# Tuning a minibinder against Shewanella DsrE

The surface this binder covers on DsrE, a sulfur reduction protein from Shewanella, is a patch of helical leucines and aromatic rings, bordered by acidic loops and strands. The binder is a helical miniprotein of 90 residues.

Target sequence: MKQIAVIFRTAPHRNGKAREGLEFALLAANLDQQVSLIFLDEGIFNLLAAQQPELIGNKDYIASFKAVDFYDIEPVLVAEEALAKFSLTQADLLYPASVSNAASIQQHLQSVDEVLVF

Starting binder: SRKRLSREELEEFLAEDEEFRREFLSAESILEENGIPPDSPQYEAFLDMVSNIVARGREKNSSEDRRPNFRGLIRNVLSPAFQRLLELLQ

In silico complex, binder last:
Amino acid sequence: MKQIAVIFRTAPHRNGKAREGLEFALLAANLDQQVSLIFLDEGIFNLLAAQQPELIGNKDYIASFKAVDFYDIEPVLVAEEALAKFSLTQADLLYPASVSNAASIQQHLQSVDEVLVF
Amino acid sequence: SRKRLSREELEEFLAEDEEFRREFLSAESILEENGIPPDSPQYEAFLDMVSNIVARGREKNSSEDRRPNFRGLIRNVLSPAFQRLLELLQ
Repeated sequence: MKQIAVIFRTAPHRNGKAREGLEFALLAANLDQQVSLIFLDEGIFNLLAAQQPELIGNKDYIASFKAVDFYDIEPVLVAEEALAKFSLTQADLLYPASVSNAASIQQHLQSVDEVLVF
Repeated sequence: SRKRLSREELEEFLAEDEEFRREFLSAESILEENGIPPDSPQYEAFLDMVSNIVARGREKNSSEDRRPNFRGLIRNVLSPAFQRLLELLQ
């Protein structure tokens, strides 16, 4: 079993990378890897309803977050600096990600076996 | 401590749920037609994923979550992301 951190830096539907990252995370978790998700920069928009009304409110996005809980994907972290940059708080998020500072995120990334960026 | 089904346990589950069995057998046929035969690493990973979904669905006591999306699994097994994952796990 490997510990794998999946970082999201891009907004949903911009270039397909967020979709690829979530698919990879779910596949890895389904093969018994311990997966964590980290949302940085514009990647935090993957956690918002208001930025993608047709997608955040649709069943595909909701089904994906149910899969995160189903496979016990943890931790799910969101950068406090990214939220602050876009004037957002945890209450704005569709999924209850843990708000984390840069030092805590760096410490987590140093503790895992693999890091992938999307 | 994630628990997956043994092959024997998976066979028992397939005998118990005829609709699930039909979908499973159809997925096996589609994988073989796409160059993933029953003795390949990709097929073994497919079996592991199905077994994990079923075992987790039983553990969470939810009938909605214990049925794999076989179309989704087939797509995933055939995807570049899956190949990248297998290489990373070696």

All structures and binding outcomes here were computed, not measured. Each mutant was made from the working design, the best binder so far, and compared with it.

## Mutant 1

Binding with Met49 to Arg and Asn76 to Leu was predicted to worsen sharply. Met49, on helix 3, had rested against target Leu27, Asn30 and Leu31, and Asn76, on helix 4, against Leu27. The mutant could not be placed reliably. A charge among leucines is a plausible cause, though neither mutation was tested alone.

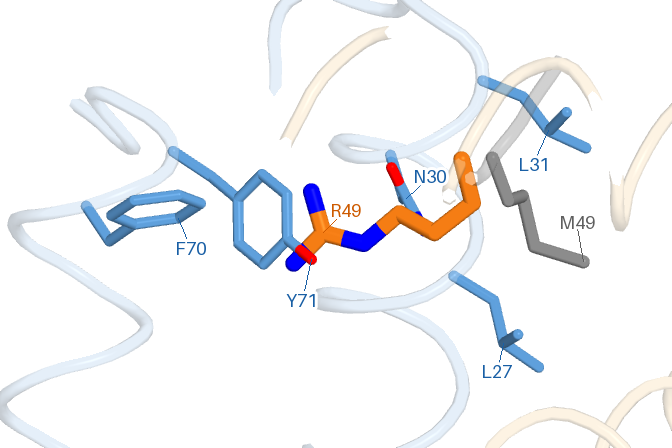
Met49 to Arg, laid onto the earlier pose near target Leu27, Asn30 and Leu31, with the old side chain gray, the new one orange and target residues blue. Dashes in these pictures mark polar contacts in a single prediction; the text follows the consensus of the predictions, so the two can differ.

## Mutant 2

Ser79 to Asn with Leu89 to Tyr gave a binder modelled as far looser. Loop residue Ser79 had only grazed target Leu27, while Leu89, on helix 5, leaned on target Gln33. No dependable complex emerged, so crowding by the larger tyrosine remains a guess.

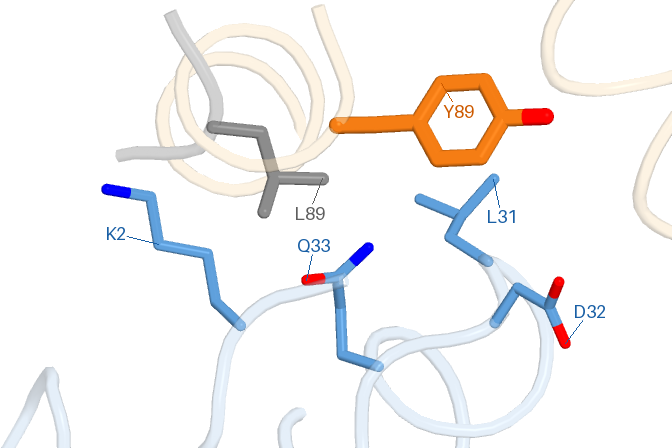
Leu89 to Tyr, with target Lys2, Leu31, Asp32 and Gln33.

## Mutant 3

Once Arg2 became Tyr and Asp65 became Val, the predicted grip was about as tight as before. Both sit in loops. Position 2 traded a hydrogen bond to target Gln34 for one to Asp72, and position 65 lost its hold on target Phe70. These contacts seemed negotiable, but the working design stayed.

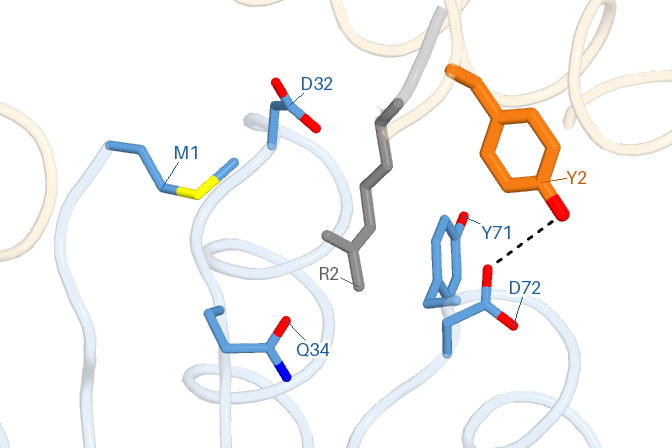
Arg2 to Tyr, with target Asp32, Gln34 and Asp72.

## Mutant 4

With Phe82 to Pro and Leu85 to Tyr, the modelled association deteriorated badly. On helix 5, Phe82 had touched target Leu27, and Leu85 had nestled among target Phe24, Leu27, Ala28 and Leu31. The mutant's placement was uncertain. Proline could have disrupted the helix, and tyrosine could have overfilled that nonpolar site.

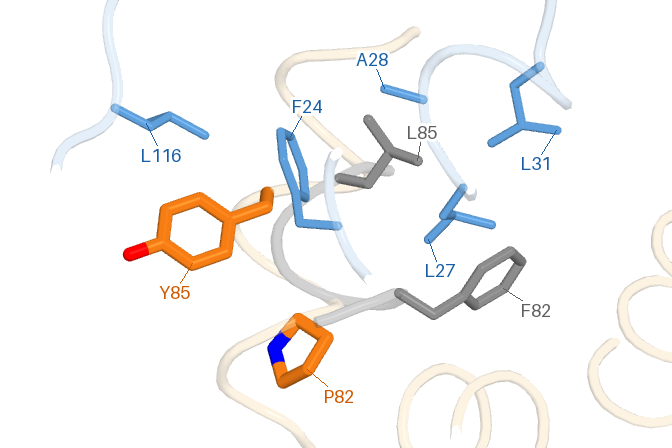
Phe82 to Pro and Leu85 to Tyr, with target Phe24, Leu27, Ala28 and Leu31.

## Mutant 5

Leu73 to Tyr and Leu88 to Tyr were expected to lower affinity greatly. Leu73, on helix 4, had brushed target Asn30, and Leu88, on helix 5, lay against target Glu114. No trustworthy arrangement was found. Either ring may have needed more room than the leucine it replaced.

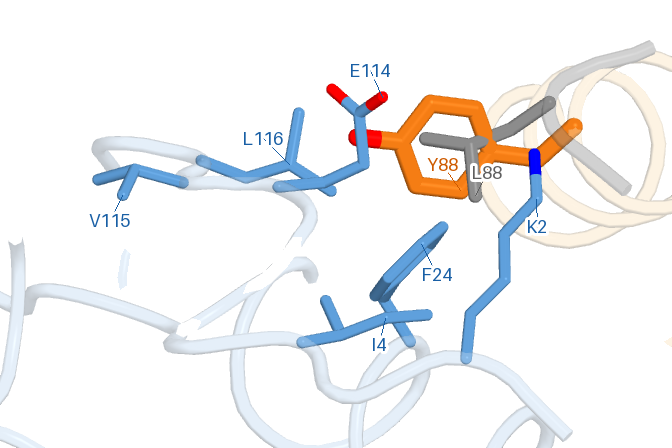
Leu88 to Tyr, with target Phe24, Glu114 and Leu116.

## Mutant 6

Predicted binding with Arg56 to Ala and Leu88 to Phe fell steeply. From helix 3, Arg56 had lain against target Phe70 and Tyr71, hydrogen-bonded to the Phe70 backbone and formed a salt bridge with Asp72. Alanine offers neither the reach nor the charge for this. The mutant had no reliable pose, however, and the new ring at position 88 may share the blame.

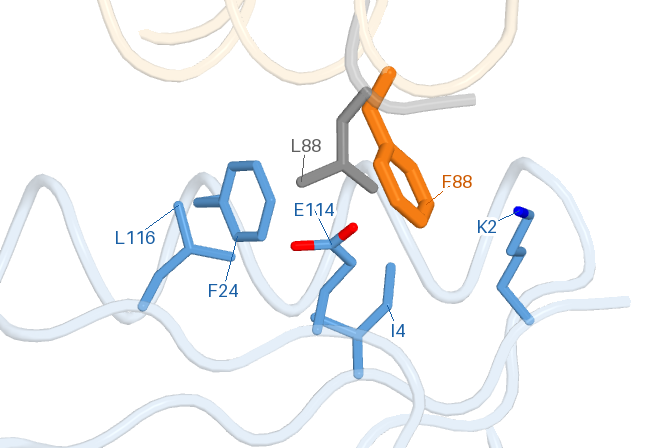
Leu88 to Phe, with target Phe24, Glu114 and Leu116.

## Mutant 7

Arg2 to Val with Asp48 to Glu came out on par with the working design in the prediction, and was not kept. Val2 gave up the hydrogen bond to target Gln34, while the longer Glu48, on helix 3, settled against target Leu31, which aspartate had only skimmed. Binder Asn52 also lost its bond to target Asp32. Arg2 again looked dispensable.

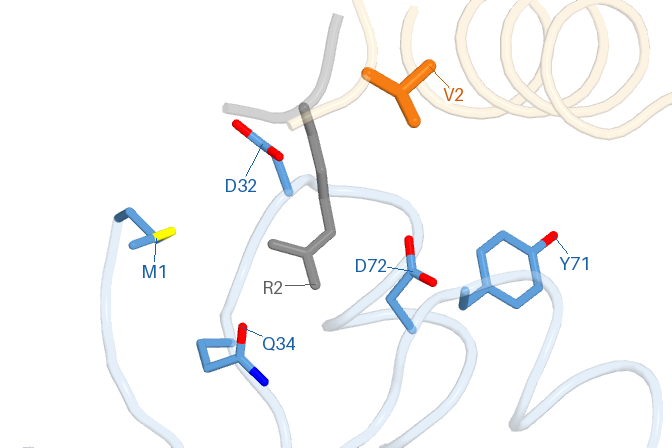
Arg2 to Val, with target Asp32, Gln34 and Asp72.

## Mutant 8

Once Asn52 became Ser and Glu59 became Arg, both on helix 3, the binder was predicted to grip more tightly. Ser52 kept the hydrogen bond to target Asp32 but dropped the one to the Asn30 backbone. Arg59 just reached target Asp72, where glutamate had made no lasting contact.

Elsewhere, binder Lys3 met target Asp32, and the Met49 backbone bonded to target Asn30. Binder Arg56 gained a salt bridge to Asp32 while losing its bond to the Phe70 backbone. The smaller serine may have made room, and the charge reversal may have suited the acidic rim. This became the working design.

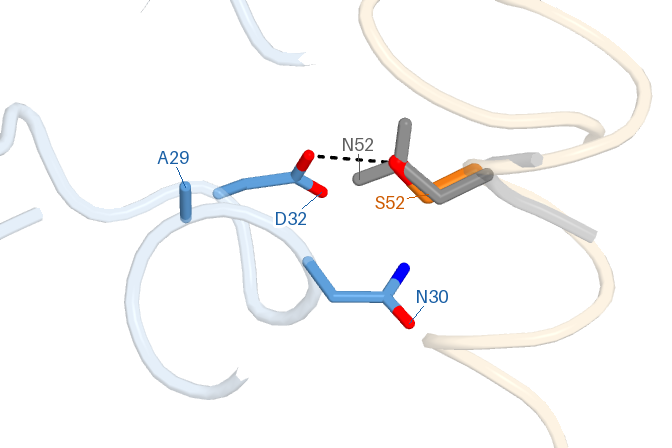
Asn52 to Ser, with target Ala29, Asn30 and Asp32.

## Mutant 9

With Glu64 to Gln and Leu88 to Tyr, the computed association weakened markedly. Loop position 64 lost a faint contact with target Lys66. Tyr88 still met target Phe24 but exchanged Glu114 for Leu116. Binder Ser52 switched from target Asp32 to Asn30, and both the Arg56 bridge to Asp32 and the Met49 backbone bond disappeared. The ring may have nudged the whole binder out of position.

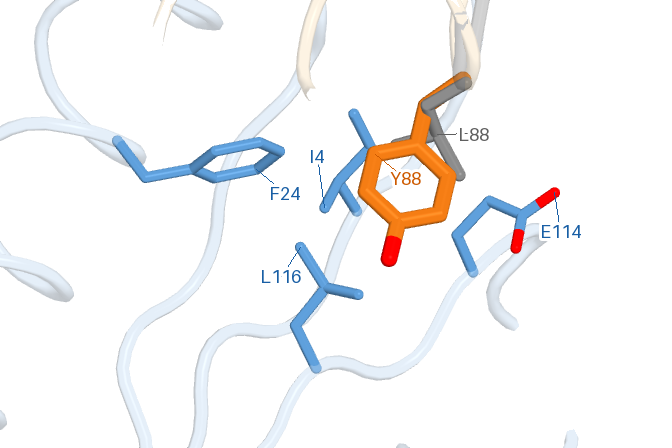
Leu88 to Tyr, with target Ile4, Phe24, Glu114 and Leu116.

## Mutant 10

Ser51 to Ala and Asn76 to Lys were expected to raise affinity, and both were carried forward. Position 51, on helix 3, stayed clear of the target. Lys76 lay against target Leu27 as asparagine had, and binder Arg84 lost contact with target Phe24. The contacts do not explain the gain, although both new residues generally favor helices.

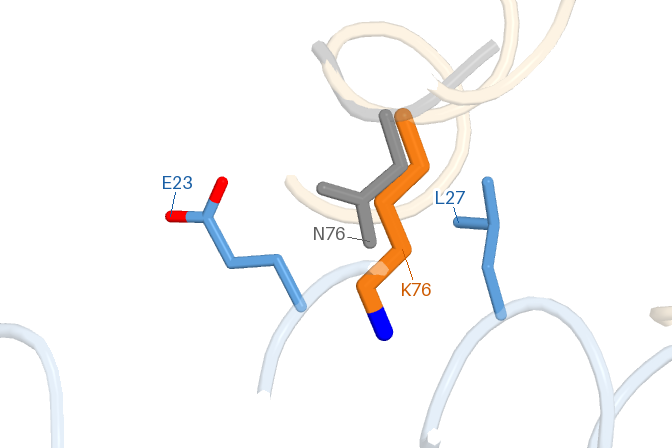
Asn76 to Lys, with target Glu23 and Leu27.

## Mutant 11

Binding with Pro38 to Glu and Arg71 to Glu was predicted to hold. Neither position, in a loop and on helix 4 respectively, engaged the target before or after, though binder Asp65 picked up target Phe70. Extra negative charge seemed tolerable away from the interface. The working design was unchanged.

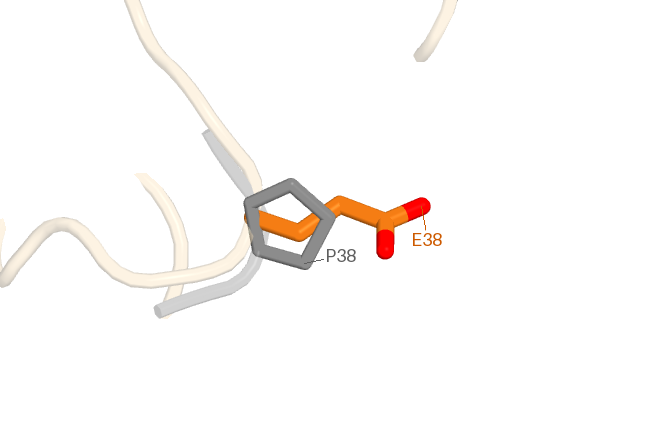
Pro38 to Glu, with no target residue close enough to draw.

## Mutant 12

Met49 to Tyr with Leu73 to Thr yielded a much looser binder in the model. Met49 had fitted against target Asn30 and Leu31, with Leu73 at the fringe of Asn30. The mutant found no convincing pose. A rigid ring may fit poorly where methionine can bend, and threonine could also have unsettled helix 4.

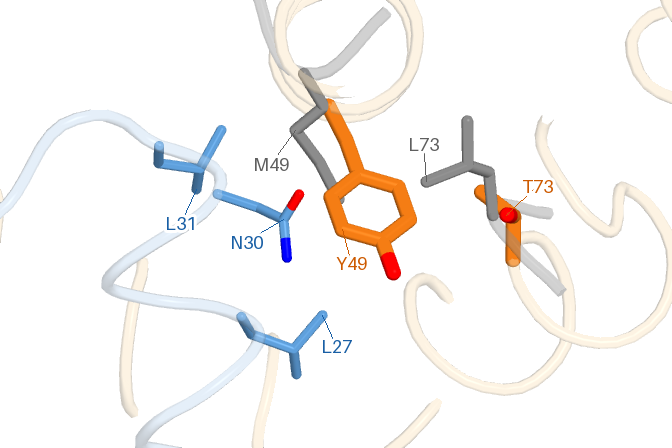
Met49 to Tyr and Leu73 to Thr, with target Leu27, Asn30 and Leu31.

## Mutant 13

Once Met49 became Ala and Ser52 reverted to Asn, the expected grip was far weaker. Ala49 kept the backbone bond to target Asn30 but no longer packed against Asn30 or Leu31. Asn52 bonded to target Asp32 and the Asn30 backbone, as it had originally.

Binder Arg56 gained a bond to the backbone of target Ala29, and binder Ala81 met target Phe24. However, binder Leu89 left target Lys2, and binder Arg75 approached the like-charged target Arg19. The new hydrogen bonds apparently could not make up for the lost packing.

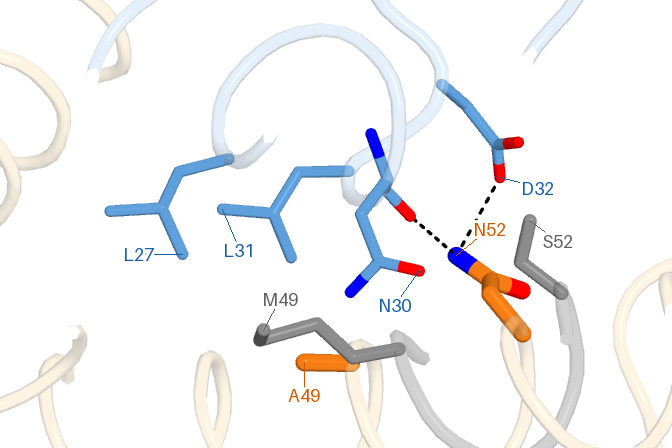
Met49 to Ala and Ser52 to Asn, with target Leu27, Asn30, Leu31 and Asp32.

## Mutant 14

With Arg4 to Lys and Met49 to Ser, the predicted association deteriorated severely. Arg4, in the opening loop, had formed a salt bridge with target Asp32. The new complex was too uncertain to read. Since lysine keeps the charge, suspicion falls more on serine, which is too short and polar to cover target Leu31.

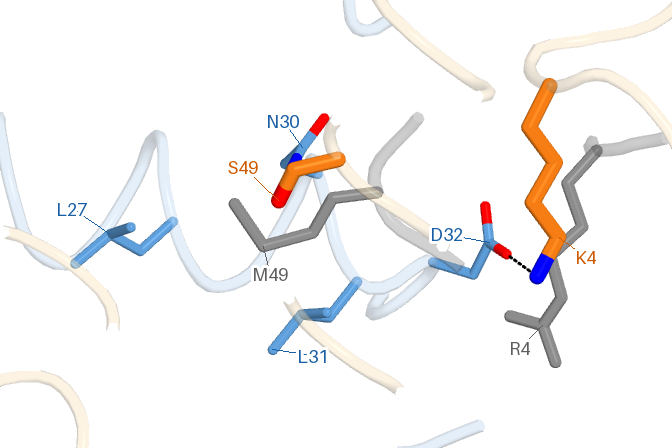
Arg4 to Lys and Met49 to Ser, with target Leu27, Asn30, Leu31 and Asp32.

## Mutant 15

Asp48 to Glu and Leu89 to Arg were expected to cut affinity substantially. Position 48 still only skimmed target Asn30 and Leu31. Arg89 kept target Gln33 but lost Lys2, perhaps through charge repulsion. Binder Phe82 gained target Leu31, but Ser52 and Arg56 both let go of target Asp32. Glu48 had been tolerated in mutant 7, which points tentatively to the arginine.

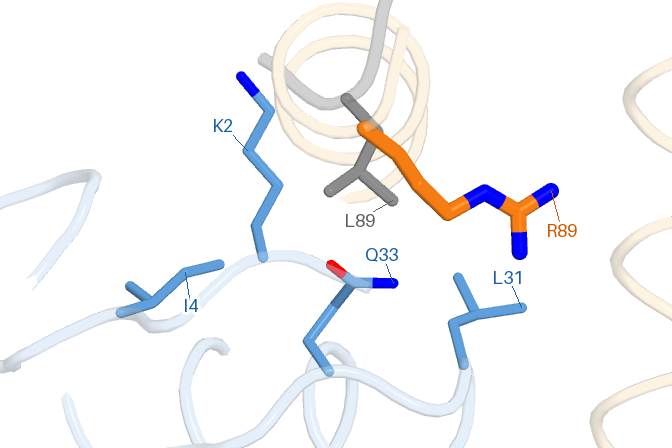
Leu89 to Arg, with target Lys2, Ile4, Leu31 and Gln33.

## Mutant 16

Modelled binding with Ser6 to Gly and Arg66 to Gly stayed level, so neither was adopted. Loop position 6 had no steady contact either way. In another loop, Gly66 kept only a trace of arginine's packing on target Phe70, but binder Asp65 moved against that ring, possibly compensating.

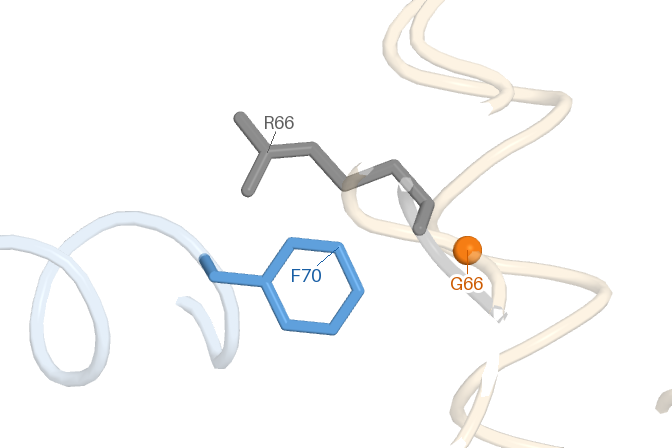
Arg66 to Gly, with target Phe70.

## Mutant 17

Asn34 to Gln with Arg66 to Gly gave a binder predicted to be tighter, and it became the working design. Again Gly66 mostly withdrew from target Phe70 and binder Asp65 stepped in. This time binder Ala45 and Phe82 also closed onto target Leu31. Position 34, on helix 2, made no steady contact before or after, so any benefit from glutamine was probably indirect. The previous mutant suggests that Gly66 was not enough by itself.

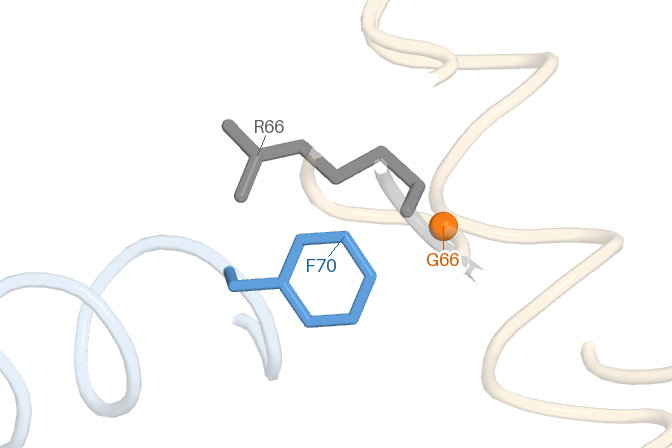
Arg66 to Gly, with target Phe70.

## What this target wants

Mutant 17 was the best design overall, with a confidently modelled interface and far better predicted binding than the start. It carried Asn34 to Gln, Ser51 to Ala, Asn52 to Ser, Glu59 to Arg, Arg66 to Gly and Asn76 to Lys.

Final binder: SRKRLSREELEEFLAEDEEFRREFLSAESILEEQGIPPDSPQYEAFLDMVASIVARGRRKNSSEDGRPNFRGLIRKVLSPAFQRLLELLQ

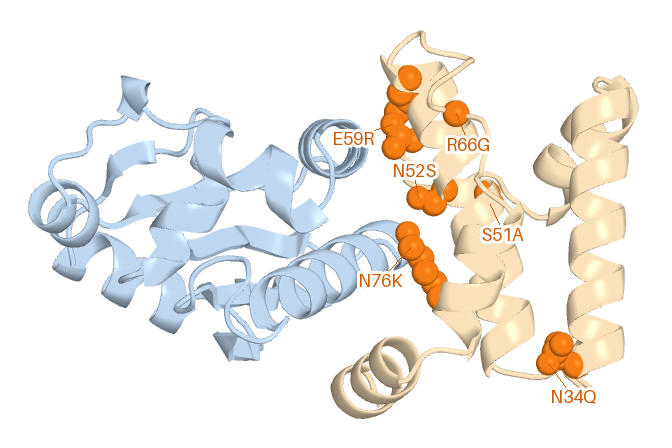
The final complex, with the target pale blue, the binder pale orange and side chains that differ from the start as orange spheres.

The predictions favor nonpolar cover over target Phe24, Leu27, Ala28 and Leu31, supplied chiefly by binder Met49 and Leu85, with help from Ala45 and Phe82. They also favor leucines at binder positions 88 and 89, against the edge formed by target Lys2, Gln33, Glu114 and Leu116.

Along the acidic rim, they favor positive charges and hydrogen-bond donors: binder Arg4, Ser52 and Arg56 for target Asp32, and Arg56 and Lys60 for target Asp72. Binder Ile53 and the long stem of Arg56 cover target Phe70 and Tyr71.

Mutations always came in pairs, so individual verdicts are inferences. Still, the predictions argue against replacing Met49 with small, charged or aromatic residues, putting rings at 85, 88 or 89, placing arginine at 89 or proline at 82, and trimming Arg56.